Client: My target is the nucleoid-associated protein NMS_2522 from Flavobacteriaceae: MLGDMMGMMGKLKETQQKVEDTKKRMSTVLIDEKSSDGLINITVTADRQIKTIEIADELLEDKEQLEDYLILNLNKALNRASEIYDKEVAAVASEGMPNIPGMDMFK

My starting nanobody is: EVQLVESGGGLVQPGGSLTLSCAASGSLDNAVFLAWYRQAPGKKRELVAGILFGGVIKYMDSVKGRFTISRDNAKNSVYLQMNSLRAEDTAVYYCTALIADDERDEVNLYWGQGTLVTVSS

This is the structural model for those sequences.
């Protein structure tokens, strides 16, 4: 009996392609990070490219405050992007793996 | 067939650091999973850190921020940098590689023999 038509290597090659496709898709996944007071809104992609920064005029009056808002909100946006990227890529990559102890860590 | 040989284990004080190395006898270019496992006396073997193909790296919760897994394909090697070591990190550490063989349409899982890490005052 021939078993699985794709075989183990065929399944891994298919999974590798799905991982690459997922990485490409991450460039189109947008993440908005808005400060709690709404004075700054940052949009990044899941592959960590900054798309827009929207700054309220109020923040333009205090350079130090603006710099603090940027540091805080950019880091939050980029961390969220990294979490989404890693989760999506790991989920796809782990689907093609054999059953080995601890693989649930990647889900 | 690939052999994995761990080194770098030893006795270290709490808060200390160690670097574990794993040398492969063959190429890791086709490795789809590289990992470090550990087994403390009386406990089952657990995954500590792993590199999945696609570049995804994950750590068990208790070592996150303290341990770093890396690889160097030119040297056919895998590393585990262990910082801020605690008594609970005492275990035998095993290098693991899951390597694809295109010509045989196989995926083979290899284990090293282990290196002992003891964290004690």
């Amino acid at each position: 009996m021939l078993g699985d038509m794709m075989g183990m290597m065929g399944k891994l090659k298919e999974t590798q392609q799905k991982v690459e496709d997922t990485k490409k898709r991450m460039s189109t996944v947008l993440i908005d990070e808005k400060s709690s007071d709404g004075l700054i809104n940052i949009t990044v992609t899941a592959d960590r490219q900054i798309k827009t920064i929207e700054i309220a005029d109020e923040l333009l009056e205090d350079k130090e405050q603006l710099e603090d808002y940027l540091i805080l909100n950019l880091n939050k946006a980029l961390n969220r992007a990294s979490e989404i990227y890693d989760k999506e890529v790991a989920a796809v990559a782990s689907e093609g793996m054999p059953n080995i102890p601890g693989m649930d860590m990647f889900k | 067939e690939v052999q994995l040989v761990e080194s770098g284990g030893g006795l270290v004080q709490p808060g200390g650091s160690l670097t574990l190395s794993c040398a492969a006898s063959g190429s890791l270019d086709n490795a789809v999973f590289l990992a470090w496992y550990r087994q403390a006396p009386g406990k089952k073997r657990e995954l500590v850190a792993g590199i999945l193909f696609g570049g995804v790296i994950k750590y068990m919760d208790s070592v996150k921020g303290r341990f770093t897994i890396s690889r160097d394909n030119a040297k056919n090697s895998v590393y585990l940098q262990m910082n801020s070591l605690r008594a609970e990190d005492t275990a035998v550490y095993y290098c693991t590689a899951l390597i694809a063989d295109d010509e045989r349409d196989e995926v083979n899982l290899y284990w090293g023999q282990g290196t002992l890490v003891t964290v004690s005052s």

Where do they meet?

Consultant: On a largely hydrophobic site. Numbering each chain sequentially, the binder's CDR3 lies against target Met8, Met9 and Leu12, while CDR1 and CDR2 cover target Met97, Phe106 and nearby helical surfaces. The framework meets the target loop around Pro101. All structures and outcomes here are computed predictions, not measurements.

Client: Binder Asp102 grazes target Met9 and Lys13, and binder Asp105 rests on that methionine. Does p.Asp102Thr/p.Asp105Phe raise, lower or preserve binding?

Consultant: It lowers predicted binding sharply. No reliable pose emerges, so contacts cannot explain why.

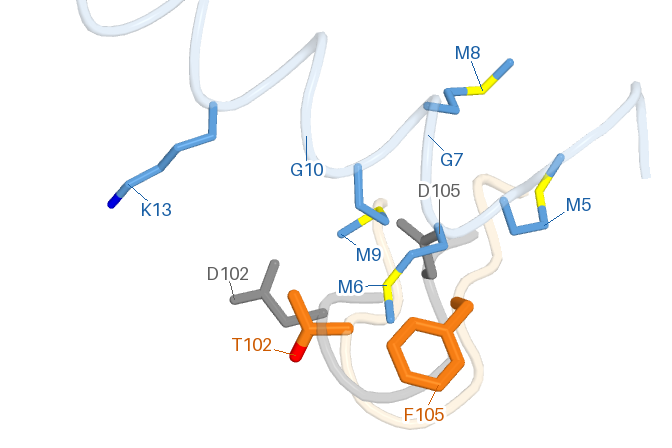
Swaps p.Asp102Thr/p.Asp105Phe near target Met9 and Lys13, with old side chains gray, new ones orange and target residues blue. These views use one predicted model apiece and draw its polar contacts as dashes; the discussion ignores those that don't recur across predictions.

Client: In CDR2, Gly54 skims target Val19, Lys23 and Val89, and Ile57 skims target Phe106. Does p.Gly54Leu/p.Ile57Leu gain or lose affinity?

Consultant: It loses predicted affinity, and its placement is uncertain. Leucine may crowd the glycine's position, but neither swap is tested alone.

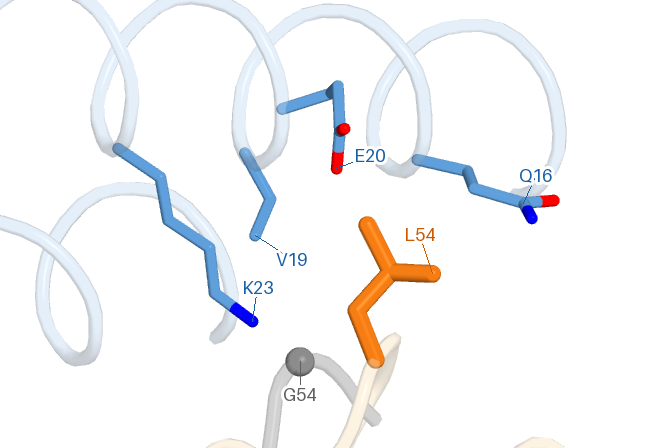
Swap p.Gly54Leu beside target Val19 and Lys23.

Client: CDR2's Phe53 contacts target Thr15, Gln16, Val19, Ala93 and Met97; CDR3's Ala100 contacts target Met9. Is p.Phe53Ile/p.Ala100Gly worth pursuing?

Consultant: Yes, it is predicted to bind better and becomes the working design. Ile53 meets target Leu12, Thr15, Gln16 and Met97, Gly100 hardly reaches target Met9, and binder Asp102 gains a salt bridge to target Lys13. Smaller side chains may let the loops settle differently, though the credit belongs to the pair.

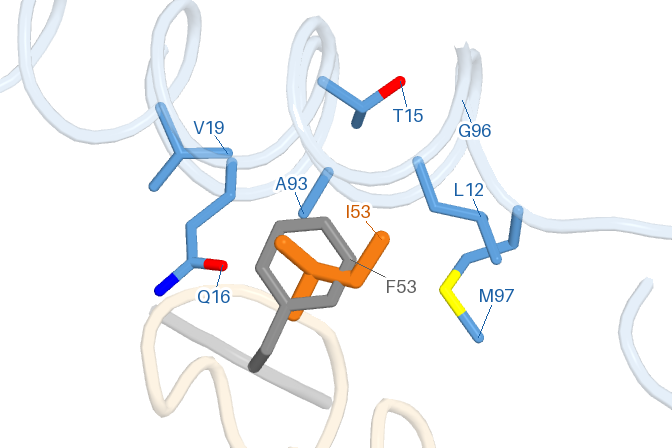
Swap p.Phe53Ile among target Leu12, Thr15, Gln16 and Met97.

Client: Binder Val56 sits on target Ala90 and Ala93, and binder Asp105 now hydrogen-bonds to the backbone of target Met8 and Met9. Does p.Val56Met/p.Asp105Tyr help or hurt?

Consultant: It hurts in the model. Met56 reaches target Asp86, Val89 and Ala90, while Tyr105 lies on target Met6 and Met9. The new packing may not repay the lost hydrogen bonds.

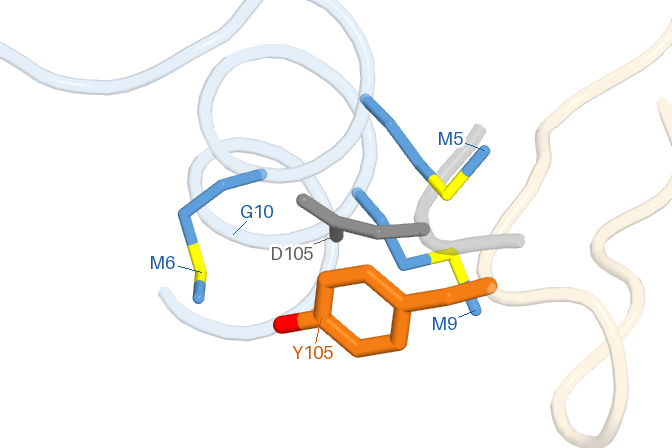
Swap p.Asp105Tyr near target Met6 and Met9, with the old binder laid onto the new pose.

Client: Binder Leu52 nestles against target Met97 and Phe106, and binder Asp101 brushes target Met9. Can p.Leu52Arg/p.Asp101Ile out-bind the working design?

Consultant: No, it is predicted to fall far short, with no dependable pose. A charge in that hydrophobic patch is a plausible cause, but the other swap may contribute.

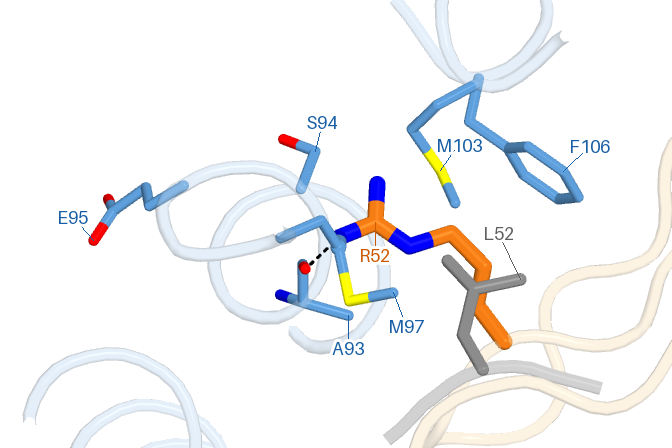
Swap p.Leu52Arg beside target Met97 and Phe106.

Client: Binder Gly100 has only faint contact with target Met9. What does p.Gly100Met do to binding?

Consultant: It raises predicted binding and is carried forward. Met100 packs against target Met9 and Leu12, although binder Asp105 loses its hold on target Gly7 and Met8. A flexible, nonpolar side chain probably fills space that glycine leaves empty against the helix.

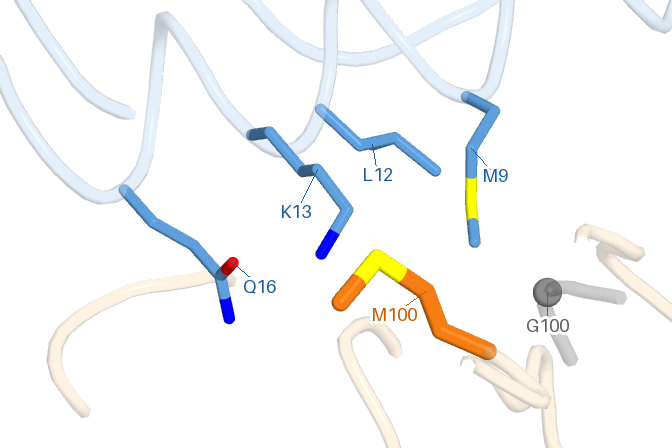
Swap p.Gly100Met beside target Met9 and Leu12.

Client: Back at binder Leu52, on target Met97 and Phe106, does p.Leu52Phe gain or lose affinity?

Consultant: It loses modelled affinity. The ring adds target Met103, but binder Leu47 loses target Met105 and binder Val56 loses target Ala93. The extra bulk may displace its neighbours.

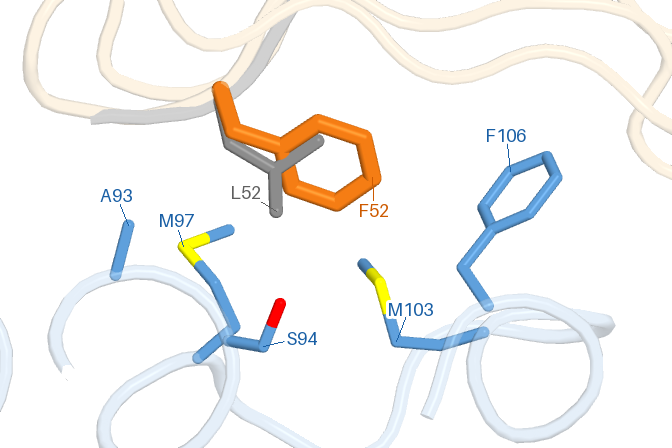
Swap p.Leu52Phe among target Met97, Met103 and Phe106.

Client: CDR2's Lys58 leans on target Phe106, and CDR3's Glu106 grazes target Met9. Is p.Lys58Arg/p.Glu106Leu worth pursuing?

Consultant: Yes, predicted binding improves, and both swaps join the working design. Arg58 forms a salt bridge with target Asp86 and lies along target Met105 and Phe106, while binder Leu106 stays peripheral. Arginine's longer reach offers an explanation, although this round does not separate the two.

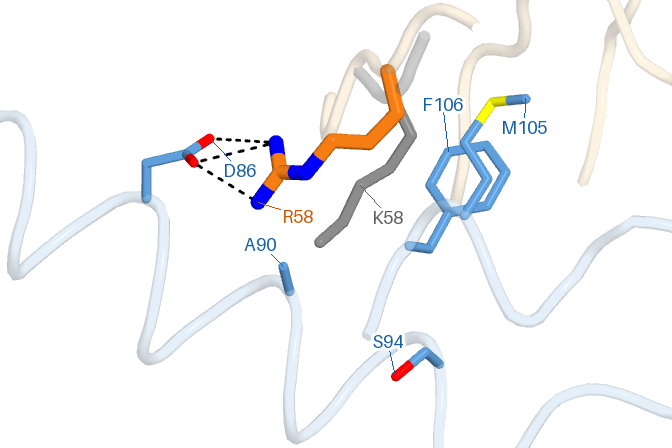
Swap p.Lys58Arg near target Asp86, Met105 and Phe106.

Client: CDR1's Phe33 touches target Met97, Ile100, Met103 and Phe106. Does p.Phe33His help or hurt?

Consultant: It hurts predicted binding. Of those target contacts, His33 keeps only Met97, adding Met105, and binder Tyr37's hydrogen bond moves from the backbone of target Pro101 to that of Asp104. A smaller, more polar ring probably suits this greasy cluster less well.

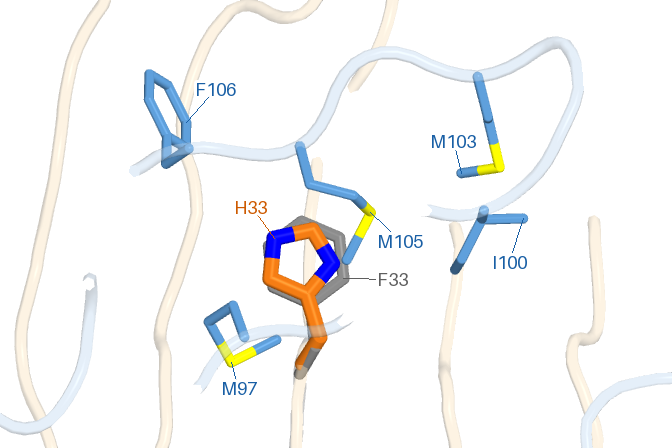
Swap p.Phe33His among target Met97, Ile100, Met103 and Met105.

Client: Binder Asp105 and Leu106 both just brush target Met9. Can p.Asp105Glu/p.Leu106Ile beat the working design?

Consultant: No, it falls short in the prediction. Glu105 reaches target Met6, while binder Phe33 and Val56 both lose target Phe106. The local contacts give no clear reason.

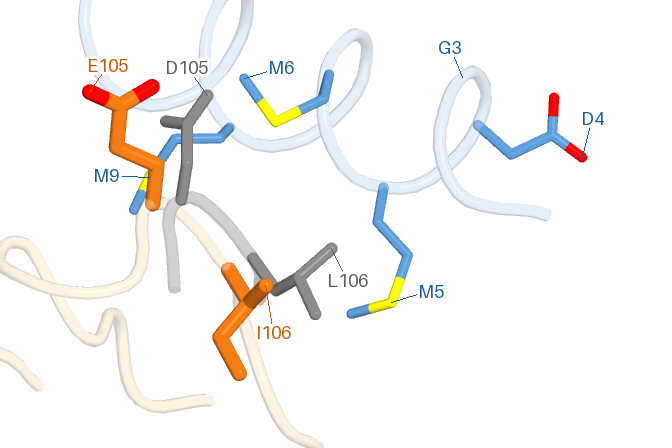
Swaps p.Asp105Glu/p.Leu106Ile near target Met6 and Met9.

Client: Near the lightly engaged Asp105, binder Val107 rests on target Met8, Met9 and Leu12. Does p.Asp105Ile/p.Val107Gln raise, lower or preserve binding?

Consultant: It lowers computed binding greatly. Ile105 finds target Met5, but Gln107 only skims target Met8 and Pro98, and the salt bridge to target Lys13 disappears. A polar amide probably replaces valine's hydrophobic packing poorly.

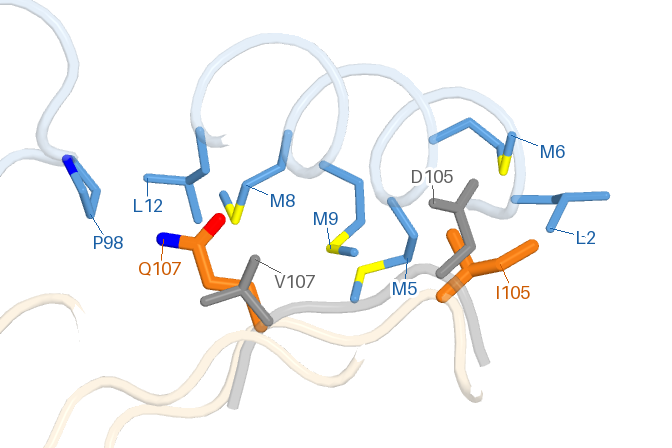
Swaps p.Asp105Ile/p.Val107Gln near target Met5, Met8, Met9 and Leu12.

Client: CDR1's Val32 touches target Leu12, and CDR3's Asn108 has no lasting contact. Does p.Val32Tyr/p.Asn108Tyr gain or lose affinity?

Consultant: It is expected to lose affinity. Tyr32 adds target Thr15, Met97 and a hydrogen bond to the Ala93 backbone, while Tyr108 stays unengaged. However, binder Ile53 loses target Thr15 and Val19, and binder Gly54 loses a backbone hydrogen bond to target Lys23. The larger residue at 32 may nudge CDR2 off that helix.

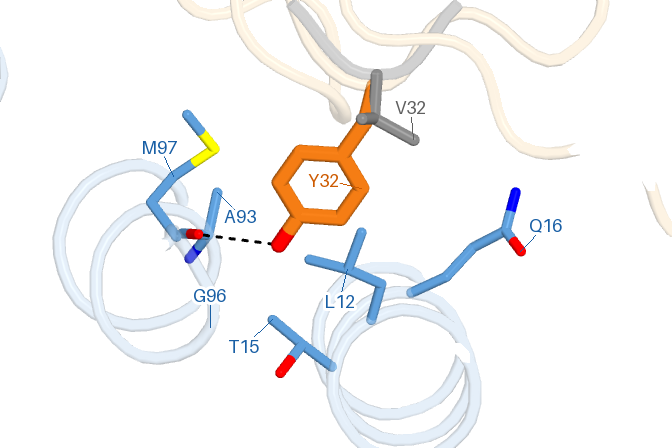
Swap p.Val32Tyr among target Leu12, Thr15, Ala93 and Met97.

Client: Binder Gly55 makes no consistent target contact. Is p.Gly55Asp worth pursuing?

Consultant: Not for binding, which is predicted to stay about level. Asp55 also stays clear of the target, which probably explains the tie, and the glycine is kept.

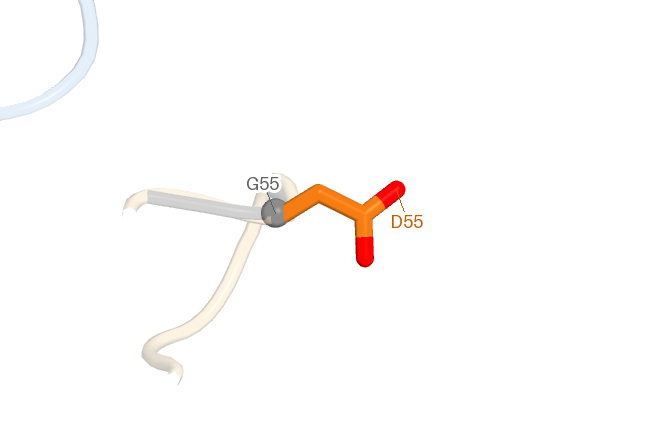
Swap p.Gly55Asp, with no target residue near enough to draw.

Client: Binder Phe33 covers target Met97, Ile100, Met103 and Phe106, and binder Asp105 grazes target Met9. Does p.Phe33Tyr/p.Asp105Ile help or hurt?

Consultant: Neither, by prediction, so the working design stands. Tyr33 keeps all four contacts, presumably through its similar ring, and Ile105 touches only lightly. That points to p.Val107Gln as the likelier problem in the earlier round containing Ile105.

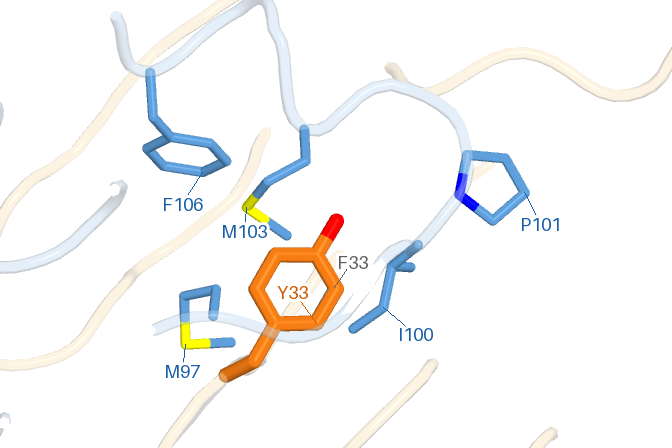
Swap p.Phe33Tyr among target Met97, Ile100, Met103 and Phe106.

Client: Binder Val32 meets target Leu12, and binder Gly54's backbone bonds to target Lys23. Can p.Val32Ser/p.Gly54Arg out-bind the working design?

Consultant: No, its predicted binding is far weaker. Both contacts survive, and Arg54 even adds a salt bridge to target Glu20. Yet binder Ile53 loses target Val19, and binder Phe33 and Val56 lose target Phe106. Disturbed packing may outweigh the new charge pair.

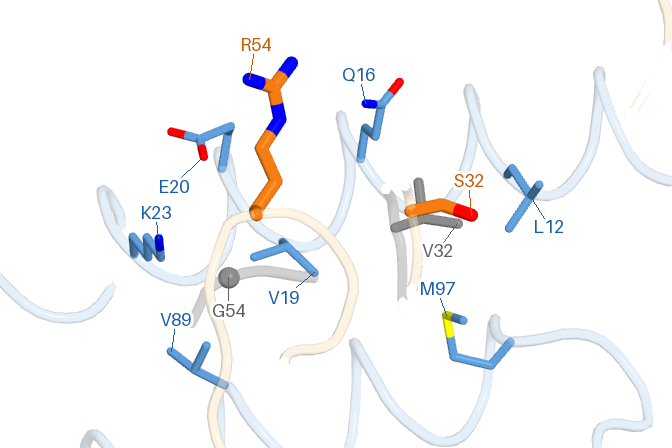
Swaps p.Val32Ser/p.Gly54Arg near target Leu12, Val19, Glu20 and Lys23.

Client: Binder Met100 lies on target Met9 and Leu12, and binder Leu106 skims target Met9. How does p.Met100Asp/p.Leu106Arg affect binding?

Consultant: It lowers predicted binding steeply. Asp100 keeps only target Met9, Arg106 makes glancing contacts, and binder Val32 also loses target Leu12. A short carboxylate is probably costly against this nonpolar surface.

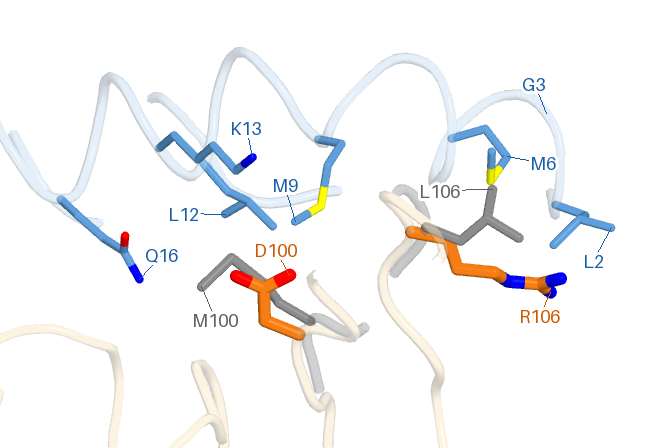
Swaps p.Met100Asp/p.Leu106Arg near target Met6, Met9 and Leu12.

Client: From those same residues and contacts, does p.Met100Glu/p.Leu106Lys gain or lose affinity?

Consultant: It loses a great deal in the model. Glu100 keeps only target Leu12, and Lys106 finds no stable partner. As in the previous round, binder Ile53 slips off target Thr15 and Val19. Charge seems unwelcome at either length, though both rounds also put a charge at 106.

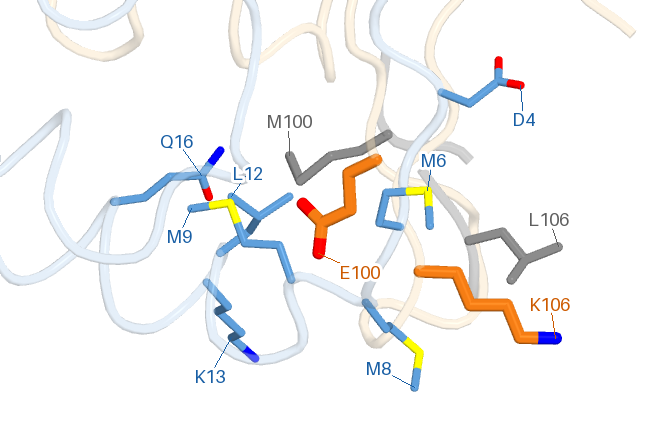
Swaps p.Met100Glu/p.Leu106Lys near target Met8, Met9 and Leu12.

Client: With binder Leu106 just brushing target Met9, is p.Leu106Val alone worth pursuing?

Consultant: Not for binding; the prediction is essentially unchanged, so leucine stays. Valine makes the same faint contact, suggesting that this position supplies little packing.

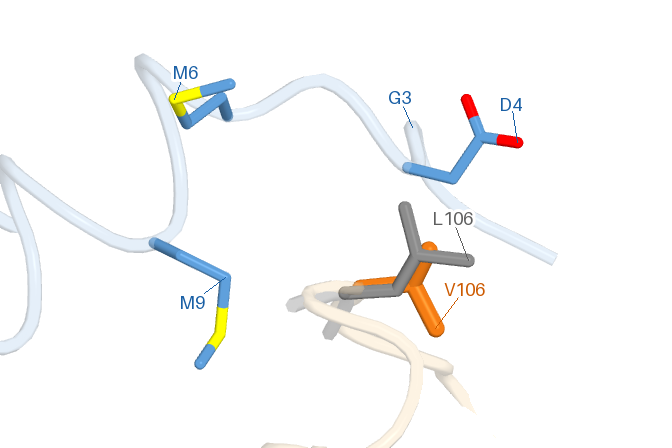
Swap p.Leu106Val near target Met6 and Met9.

Client: Which design ranks best overall?

Consultant: The one carrying p.Phe53Ile/p.Lys58Arg/p.Ala100Met/p.Glu106Leu relative to the start. Its predicted binding is far better than the starting nanobody's, with moderate confidence in the modelled interface. Its sequence is: EVQLVESGGGLVQPGGSLTLSCAASGSLDNAVFLAWYRQAPGKKRELVAGILIGGVIRYMDSVKGRFTISRDNAKNSVYLQMNSLRAEDTAVYYCTALIMDDERDLVNLYWGQGTLVTVSS

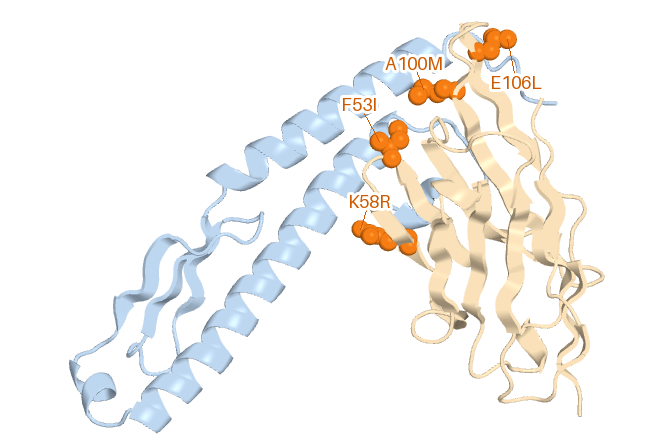
The whole final complex, with the target pale blue, the binder pale orange and side chains that differ from the start as orange spheres.

Client: So what does this target want from a binder?

Consultant: The predictions favor well-fitted hydrophobic side chains on two patches. Against target Met8, Met9 and Leu12, they favor binder Met100 and Val107, supported by Val32. Against the cluster around target Met97 and Phe106, they favor phenylalanine or tyrosine at binder position 33 and leucine at 52, with Val56 and framework Leu47 alongside. Binder Ile53 and a small Gly54 follow the target helix from Thr15 to Lys23.

Polar contacts complete the modelled interface: binder Arg58 with target Asp86, binder Asp102 with target Lys13, and binder Tyr37 with the backbone of target Pro101. Binder position 55 tolerates aspartate, and 106 takes leucine or valine.

In the binder, the predictions argue against histidine at 33 and phenylalanine at 52. Less directly, since the swaps come in pairs, they disfavor charge at 52 or 100, a polar residue at 107, and bulk at 32 or 54. Above all, they favor keeping the existing packing over adding a contact that disturbs it.